# Nanobody designs against a bS18 acetyltransferase

The target was [ribosomal protein bS18]-alanine N-acetyltransferase from an unclassified member of candidate division Zixibacteria.

Target sequence: MCPEVEHITIERMGENDLEEVARLERLCFSDPWSKKSFEEELKHRFSIPLVVKCNTRVIGYVCLWHLYDQMEIANFAISPEHRGKGIGKMMMERVLLEAKKRGCSSVMLSVRESNLSALSLYAKSGFIEVERRKNYYRHPTEDAIIMMRNL

Starting nanobody, numbered sequentially along the chain: DVQLVESGGGLVQPGGSLRLSCAYSGSIYSNAIMDWYRQAPGKERELVAGILRRGPNVADSTNYADSVKGRFTISRDSAKNTVYLQMNSLKPEDTAVYYCNALQRKYPDVLEYWGQGTQVTVSS

Computed backbone of the complex, before any changes:
Amino acid sequence: MCPEVEHITIERMGENDLEEVARLERLCFSDPWSKKSFEEELKHRFSIPLVVKCNTRVIGYVCLWHLYDQMEIANFAISPEHRGKGIGKMMMERVLLEAKKRGCSSVMLSVRESNLSALSLYAKSGFIEVERRKNYYRHPTEDAIIMMRNL
Amino acid sequence: DVQLVESGGGLVQPGGSLRLSCAYSGSIYSNAIMDWYRQAPGKERELVAGILRRGPNVADSTNYADSVKGRFTISRDSAKNTVYLQMNSLKPEDTAVYYCNALQRKYPDVLEYWGQGTQVTVSS
């Protein structure tokens, strides 16, 4: 476990992180991204994949897409044992900083309508619902709530 | 399954105009990126313009290469499943094959599609 928040860093995801990231993804999501999907994020020209580390251990990650004047949060996760400790807020503050640095006018994401804790985090971070997409998620089938924040 | 078909290319004199169309079939989610790229002989493929739908009641986000700003305009007609590139004040250096590209998140995957291209030749 990470004893102190001060030893938490957020840095660019690298190839050596992928096994841990893929493992956390399977722990966190019912329809997880594959390791290959994360490998592809390392290569996409508009992708900004970040890892959250305690010392050398991956405890969270976020995959961002810089799309013209919009930033998309494509994936966002914290290891279960590190939740409820302000790390999600720290990650979100970094996301907003990355978007502002690149001149984005908005940040966008999708989330399962049943994911009440994520919805609460995003609402507290200034996101609002702008759209729903029927049957966007699978395993199980579920609508997505599309949320956006202006910068 | 998405297919992209470009049209509207041709021969035009310097200073002239053309409108390229990219008709798409299959499903494209509302947050897909639709881009135009071009490739001149012996050159690498380069981004020309792109359009992204940000959401309902929000104007689309657009982007342009510096070399075409003020001359080219990208737009979308969702009712016709078509993206347009209006090209005005054409120059010989705009001569290239123009390609339509679509990039979309189809959870959990990222899917990229290319059209076959349409030739634009600007010559006196």

All structures and binding changes described here came from computational prediction, and none was measured at the bench.

## Contacts at the target's Trp65, Leu67 and Glu131

For V110D, the first step, predicted binding was far lower. The binder's Val110, in CDR3, had rested against the target's Trp65, and with aspartate there the complex could not be modelled reliably. A carboxylate was probably a poor partner for that aromatic surface. The starting sequence remained the working design.

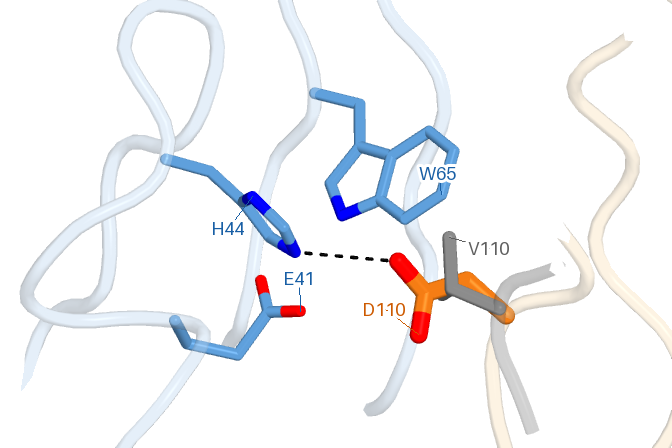
V110D, with the old side chain in gray, the new one in orange and the target's Glu41, His44 and Trp65 in blue. Here and below, any dashes link polar atoms that lie close in one sampled model; the text counts only contacts that most of the models share.

The computed call for I33V+G55A was that binding went up, and the pair entered the working design. In CDR1, Val33 kept isoleucine's contacts with the target's Leu67 and Tyr68. In CDR2, Gly55 had only grazed the target's Glu131, whereas Ala55 lay against its Val130. The binder's Arg53 lost a salt bridge to Glu131, and its Arg54 lost a hydrogen bond to the target's Ser105. The added nonpolar contact may have helped, but neither swap was tested alone.

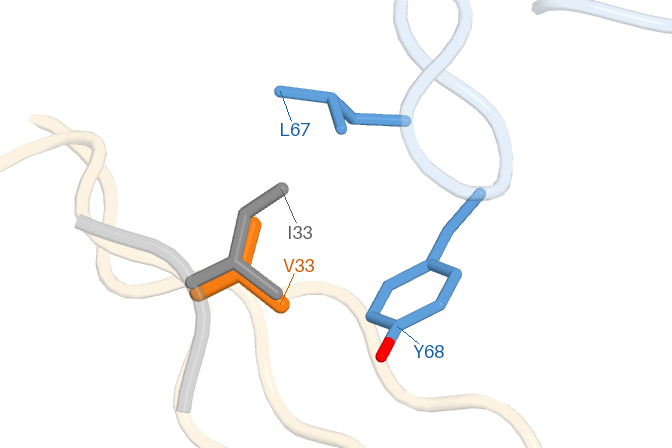
I33V beside the target's Leu67 and Tyr68.

The binder bearing S30D was predicted to perform like the working design and was not kept. Ser30, in CDR1, had hydrogen-bonded to the target's Glu131 and Arg133, while aspartate bonded only to Arg133, through the backbone. The binder's Arg53 regained its salt bridge to Glu131 but also approached the like-charged Arg133, so gains and losses may have cancelled.

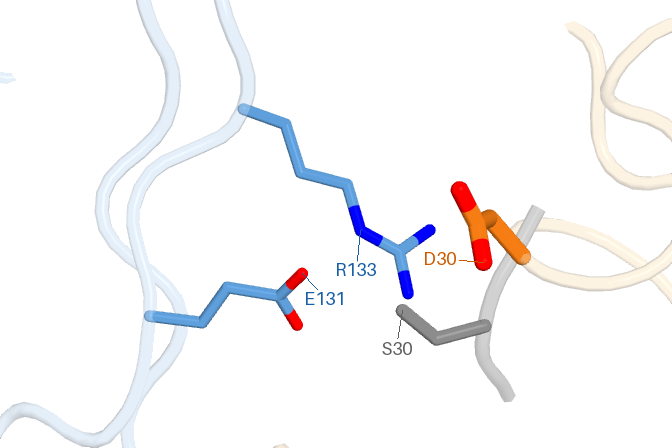
S30D with the target's Glu131 and Arg133.

## Around the target's Tyr68 and Asp69

V33F+R54Y greatly weakened predicted binding and was dropped. The binder's Phe33 touched the target's Trp65 and Leu67, giving up valine's contact with Tyr68. In CDR2, Tyr54 lost arginine's salt bridge to the target's Asp69. It instead hydrogen-bonded to the target's Glu72, lay against Met108, Leu109 and Ile146, and made a backbone bond to Arg133. The binder's Leu52 also left the target's Gln70. The new contacts apparently did not make up for the old ones, though the blame could not be divided between the swaps.

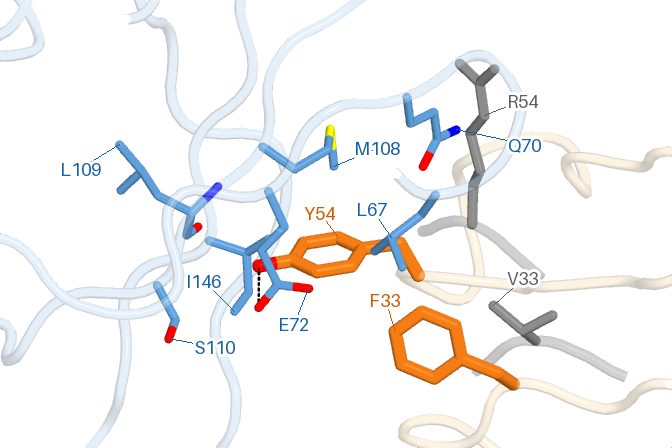
V33F+R54Y among the target's Leu67, Gln70, Glu72, Met108, Leu109, Ser110 and Ile146.

When it came to D35F+G50S, modelled binding got far worse, and the pair was discarded. The binder's Asp35, in CDR1, had hydrogen-bonded to the target's Tyr68, which Gly50 in CDR2 just brushed. The variant had no trustworthy docked structure. Phenylalanine could not supply that hydrogen bond, and serine may have crowded the tyrosine, but either or both could have been responsible.

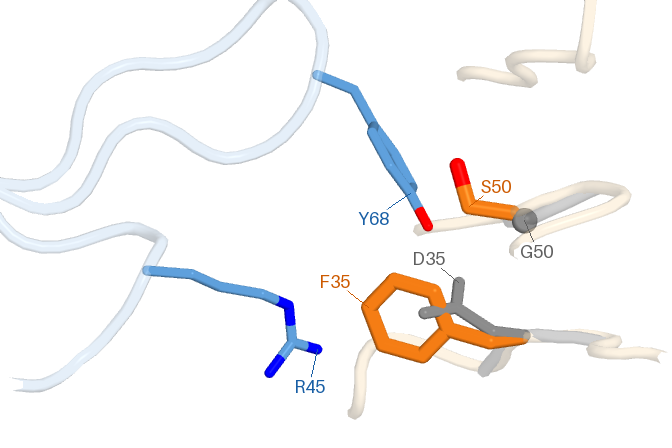
D35F+G50S laid onto the earlier design's pose, with the target's Arg45 and Tyr68.

## CDR3 and the target's loop at Asp31 and Trp33

For N31L+P108E, predicted binding was much lower, and neither swap was retained. In CDR1, Asn31 had touched the target's Met108, while leucine found no stable partner. In CDR3, Glu108 kept proline's contact with the target's Trp33, reached Ser37 and formed a salt bridge with Arg138. The binder's neighboring Tyr107 also moved against Arg138, losing its packing and hydrogen bond with the target's Asp31. The binder's Ser30 lost its bond to the target's Glu131. A shifted CDR3 was a plausible cause, although this step could not separate the swaps.

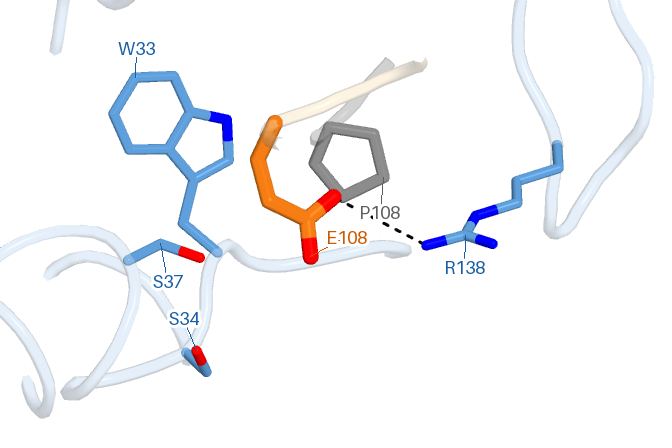
P108E with the target's Trp33, Ser34, Ser37 and Arg138.

The computed call for Y107F was that binding went down, so tyrosine stayed. The binder's Tyr107 had nestled among the target's Asp31, Trp33, Tyr136 and Tyr137 and hydrogen-bonded to the Asp31 backbone. Phenylalanine, which lacks the hydroxyl, lost that bond and the Trp33 contact. This suggested that the site wanted a hydrogen-bond donor as well as a ring.

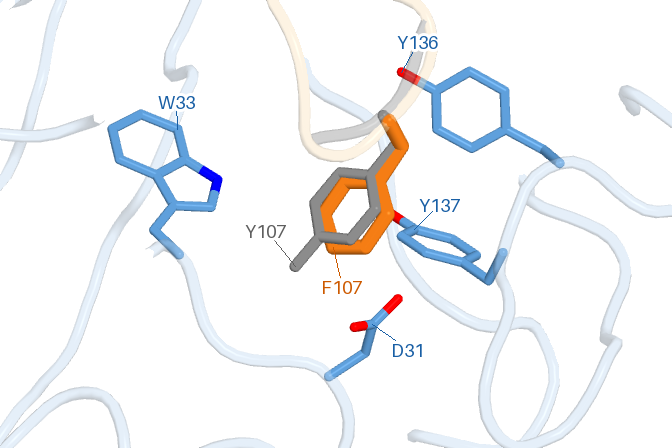
Y107F among the target's Asp31, Trp33, Tyr136 and Tyr137.

## The target's strand from Val130 to Arg133

The binder bearing A55L underperformed the working design in the prediction and was set aside. Leu55 kept alanine's contact with the target's Val130 and extended to Glu131. The binder's Ser30 lost its bond to Glu131, while its Asp35 gained a salt bridge to the target's Arg45. These changes did not clearly explain the drop, though leucine may have been too bulky for this spot.

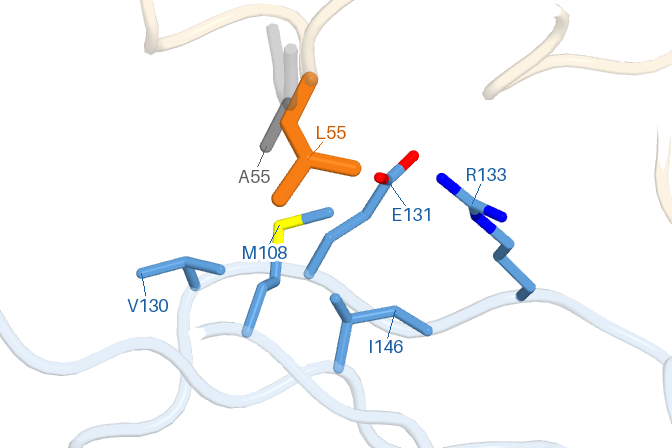
A55L with the target's Met108, Val130, Glu131, Arg133 and Ile146.

N31Y had essentially no effect on predicted binding and was not adopted. The binder's Tyr31 gave up asparagine's contact with the target's Met108 and settled on nothing else. The adjacent Ser30 lost its hydrogen bonds to the target's Glu131 and Arg133, suggesting that this stretch of CDR1 contributed little.

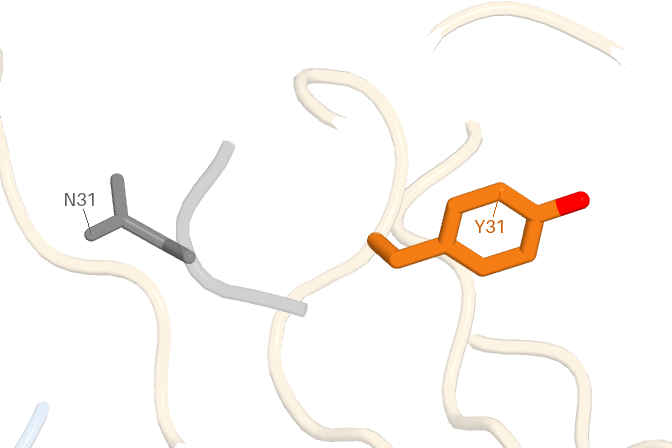
N31Y, with the old binder laid onto the new pose and no target residue near enough to draw.

With N31L alone, modelled binding stayed about where it was, and asparagine remained. The binder again lost the Met108 contact and Ser30's hydrogen bonds. Its Leu52 gained the target's Leu67, and its Arg53 paired with the target's Glu131 while nearing Arg133. Since N31L was harmless by itself, the earlier N31L+P108E loss pointed to P108E, alone or in combination. Proline's rigidity may have held CDR3 in place.

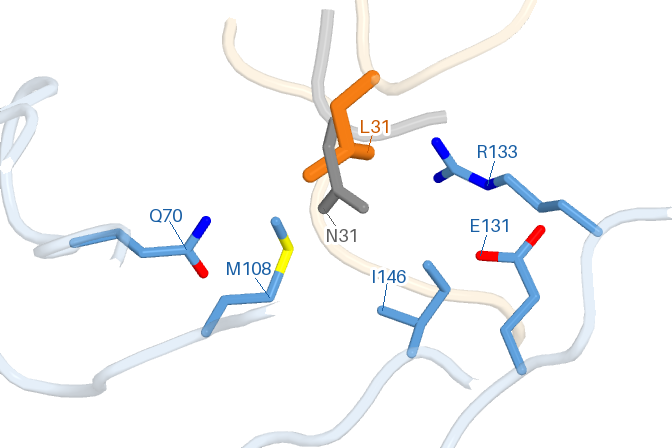
N31L with the target's Gln70, Met108, Glu131, Arg133 and Ile146.

For S30E, predicted binding was steady, and the swap was not kept. The binder's Glu30 lost serine's hydrogen bonds and sat near the target's negatively charged Glu131, while its Arg53 approached the target's positively charged Arg133. Even these like-charge pairings had no evident cost, perhaps because water screened them.

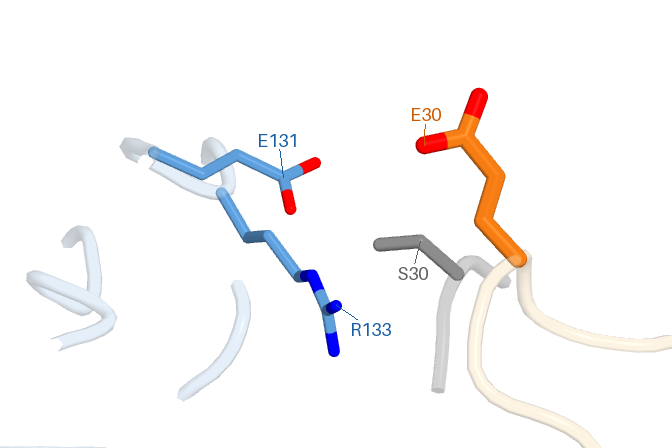
S30E with the target's Glu131 and Arg133.

## CDR3 against the target's Tyr136 and Glu72

The computed call for Y107W was that binding went up, and it joined the working design. The binder's Trp107 kept all of tyrosine's partners, including the hydrogen bond to the target's Asp31 backbone, and also reached the target's Phe29 and Asn75. Nearby, the binder's Tyr29 gained contact with the target's Tyr136, Arg105 made a backbone bond to that same residue, and Pro108 met Asp31. Tryptophan offered a larger ring together with the donor that phenylalanine lacked, which would account for the order of all three aromatics.

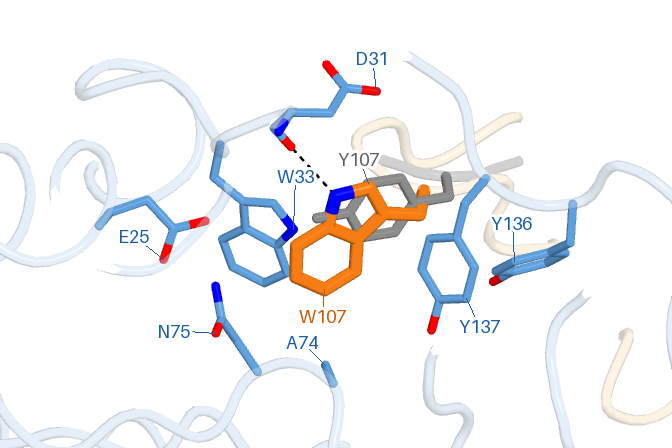
Y107W among the target's Glu25, Asp31, Trp33, Ala74, Asn75, Tyr136 and Tyr137.

The binder bearing R105I was predicted to underperform the working design, so arginine stayed. At this CDR3 position, isoleucine preserved the packing against the target's Trp65 and Ala74 and the backbone bond to Tyr136, but it lost the salt bridge to Glu72. A new contact between the binder's Val110 and the target's Trp33 did not compensate. Arginine's charged tip therefore seemed to matter beyond its nonpolar stem.

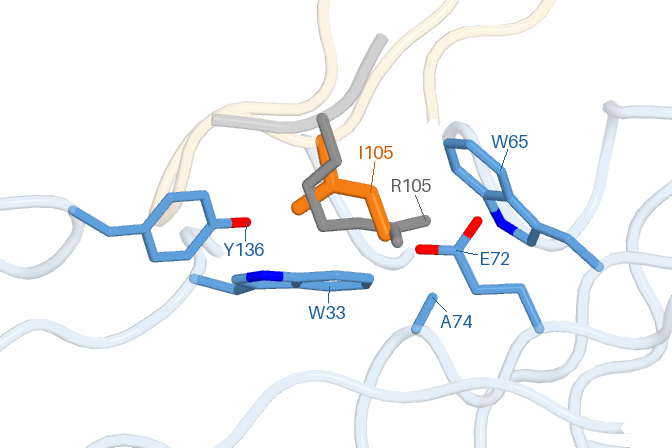
R105I with the target's Trp33, Trp65, Glu72, Ala74 and Tyr136.

## The target's Arg45, Tyr68 and their neighbors

D35E greatly improved predicted binding and was carried forward. In the working design, the binder's Asp35 had hydrogen-bonded only to the target's Tyr68. Glutamate kept that bond and added a salt bridge to the target's Arg45. Aspartate had reached Arg45 in some earlier models, including the starting one, so the extra methylene probably made a marginal pairing easier to maintain.

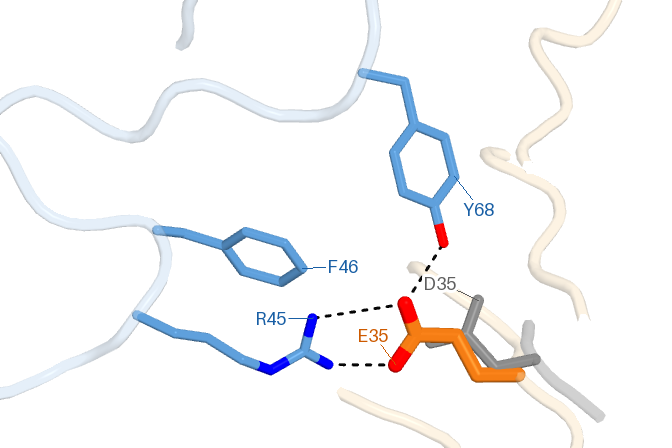
D35E with the target's Arg45, Phe46 and Tyr68.

When it came to L52V, modelled binding hardly moved, and leucine was retained. In CDR2, Leu52 had spanned the target's Leu67, Tyr68 and Gln70, while the shorter valine touched only Tyr68. The binder's framework residue Ser61 gained a hydrogen bond to the target's Asp69 backbone, which may have offset the lost packing.

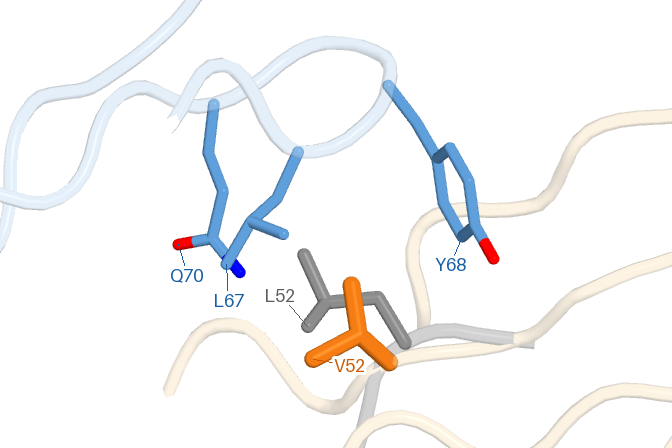
L52V beside the target's Leu67, Tyr68 and Gln70.

For L52P+L103Y, predicted binding was far lower, and the pair was dropped. The binder's Pro52 kept the target's Leu67 and Tyr68 but lost Gln70. In CDR3, Tyr103 kept leucine's contacts with the target's Phe46 and Trp65 and added packing and a hydrogen bond with His44. The binder also gained contacts from Asn31 to Arg133, Glu35 to Tyr68 and Arg53 to Gln70. However, its Arg105 lost the salt bridge to the target's Glu72, its Lys106 lost a bond to the Tyr136 backbone, and its Ser61 left Tyr68. Proline may have distorted CDR2, or tyrosine may have displaced CDR3, but neither was isolated.

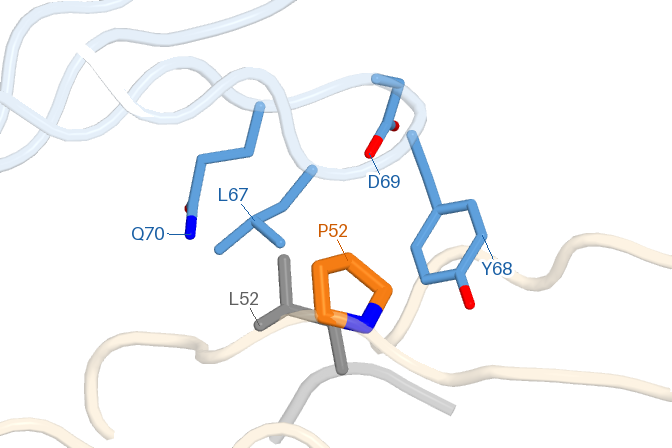
L52P beside the target's Leu67, Tyr68, Asp69 and Gln70.

## CDR2 and CDR1 beside the target's Glu131

The computed call for P56R was that binding was flat, and the swap was not taken up. In CDR2, Pro56 had leaned on the target's Glu131. Arginine made a backbone hydrogen bond there but no salt bridge, so its charge apparently went unused. The binder's Lys106 also drew near the target's like-charged Arg138.

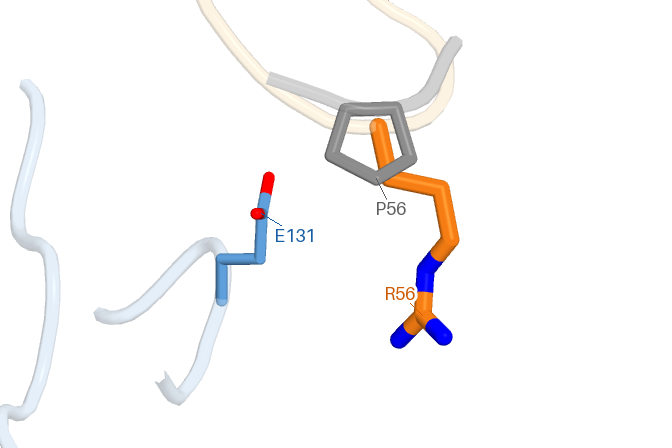
P56R with the target's Glu131.

The binder bearing S30N was predicted to perform like the working design, which stayed unchanged. Asn30 kept serine's hydrogen bond to the target's Glu131, packed against that residue and added a backbone bond to Arg133. The binder's Asn31 also bonded to the target's Gln70. The extra contacts brought no evident gain, consistent with the indifference of position 30 to the other swaps.

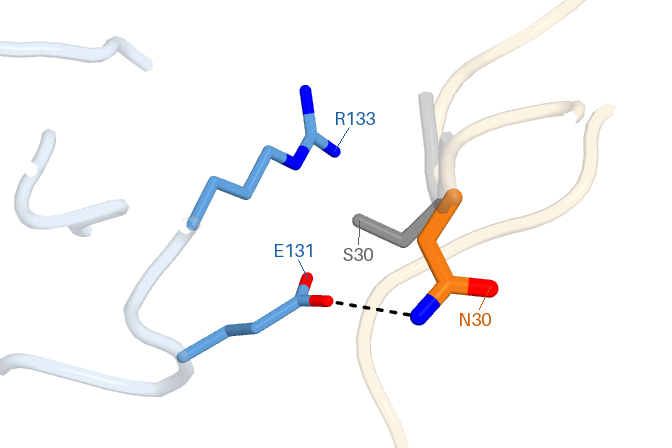
S30N with the target's Glu131 and Arg133.

## The whole interface

The best design carried I33V+D35E+G55A+Y107W. It had a confidently modelled interface and was predicted to bind far better than the start.

Final sequence: DVQLVESGGGLVQPGGSLRLSCAYSGSIYSNAVMEWYRQAPGKERELVAGILRRAPNVADSTNYADSVKGRFTISRDSAKNTVYLQMNSLKPEDTAVYYCNALQRKWPDVLEYWGQGTQVTVSS

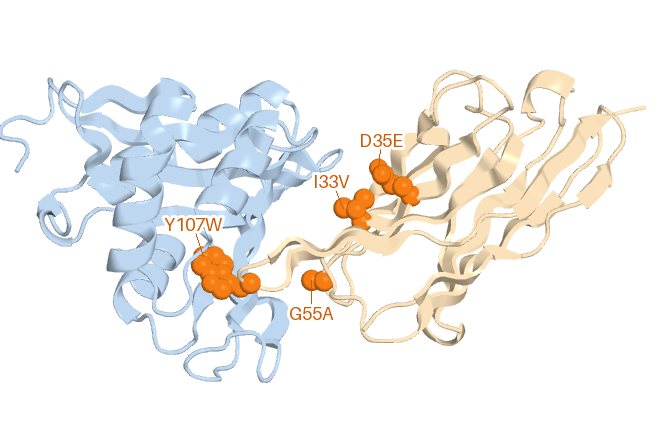
The final complex, with the target in pale blue, the binder in pale orange and side chains that differ from the start as orange spheres.

The predictions favored a binder anchored in two regions. Around the target's Arg45 and Tyr68, they preferred glutamate at binder position 35, long enough to engage both. The binder's Tyr37, Ser61 and Asn63 supported this region from the framework, and its Arg54 paired with the target's Asp69. Modest nonpolar side chains suited positions 33 and 52, while alanine did better than leucine at 55.

In CDR3, the predictions favored a large aromatic hydrogen-bond donor at position 107, with tryptophan best among those tried, beside the target's Asp31, Trp33, Tyr136 and Tyr137. They also favored arginine at 105, facing the target's Glu72, and keeping Pro108 against its Trp33 and the nonpolar Leu103 and Val110 against its Trp65.

The predictions argued against an acid at binder position 110 and probably 108, against removing the donor at 107 or the charge at 105, and against the pairs V33F+R54Y, D35F+G50S and L52P+L103Y. Positions 30, 31 and 56 tolerated every single swap tried, but none of those improved predicted binding.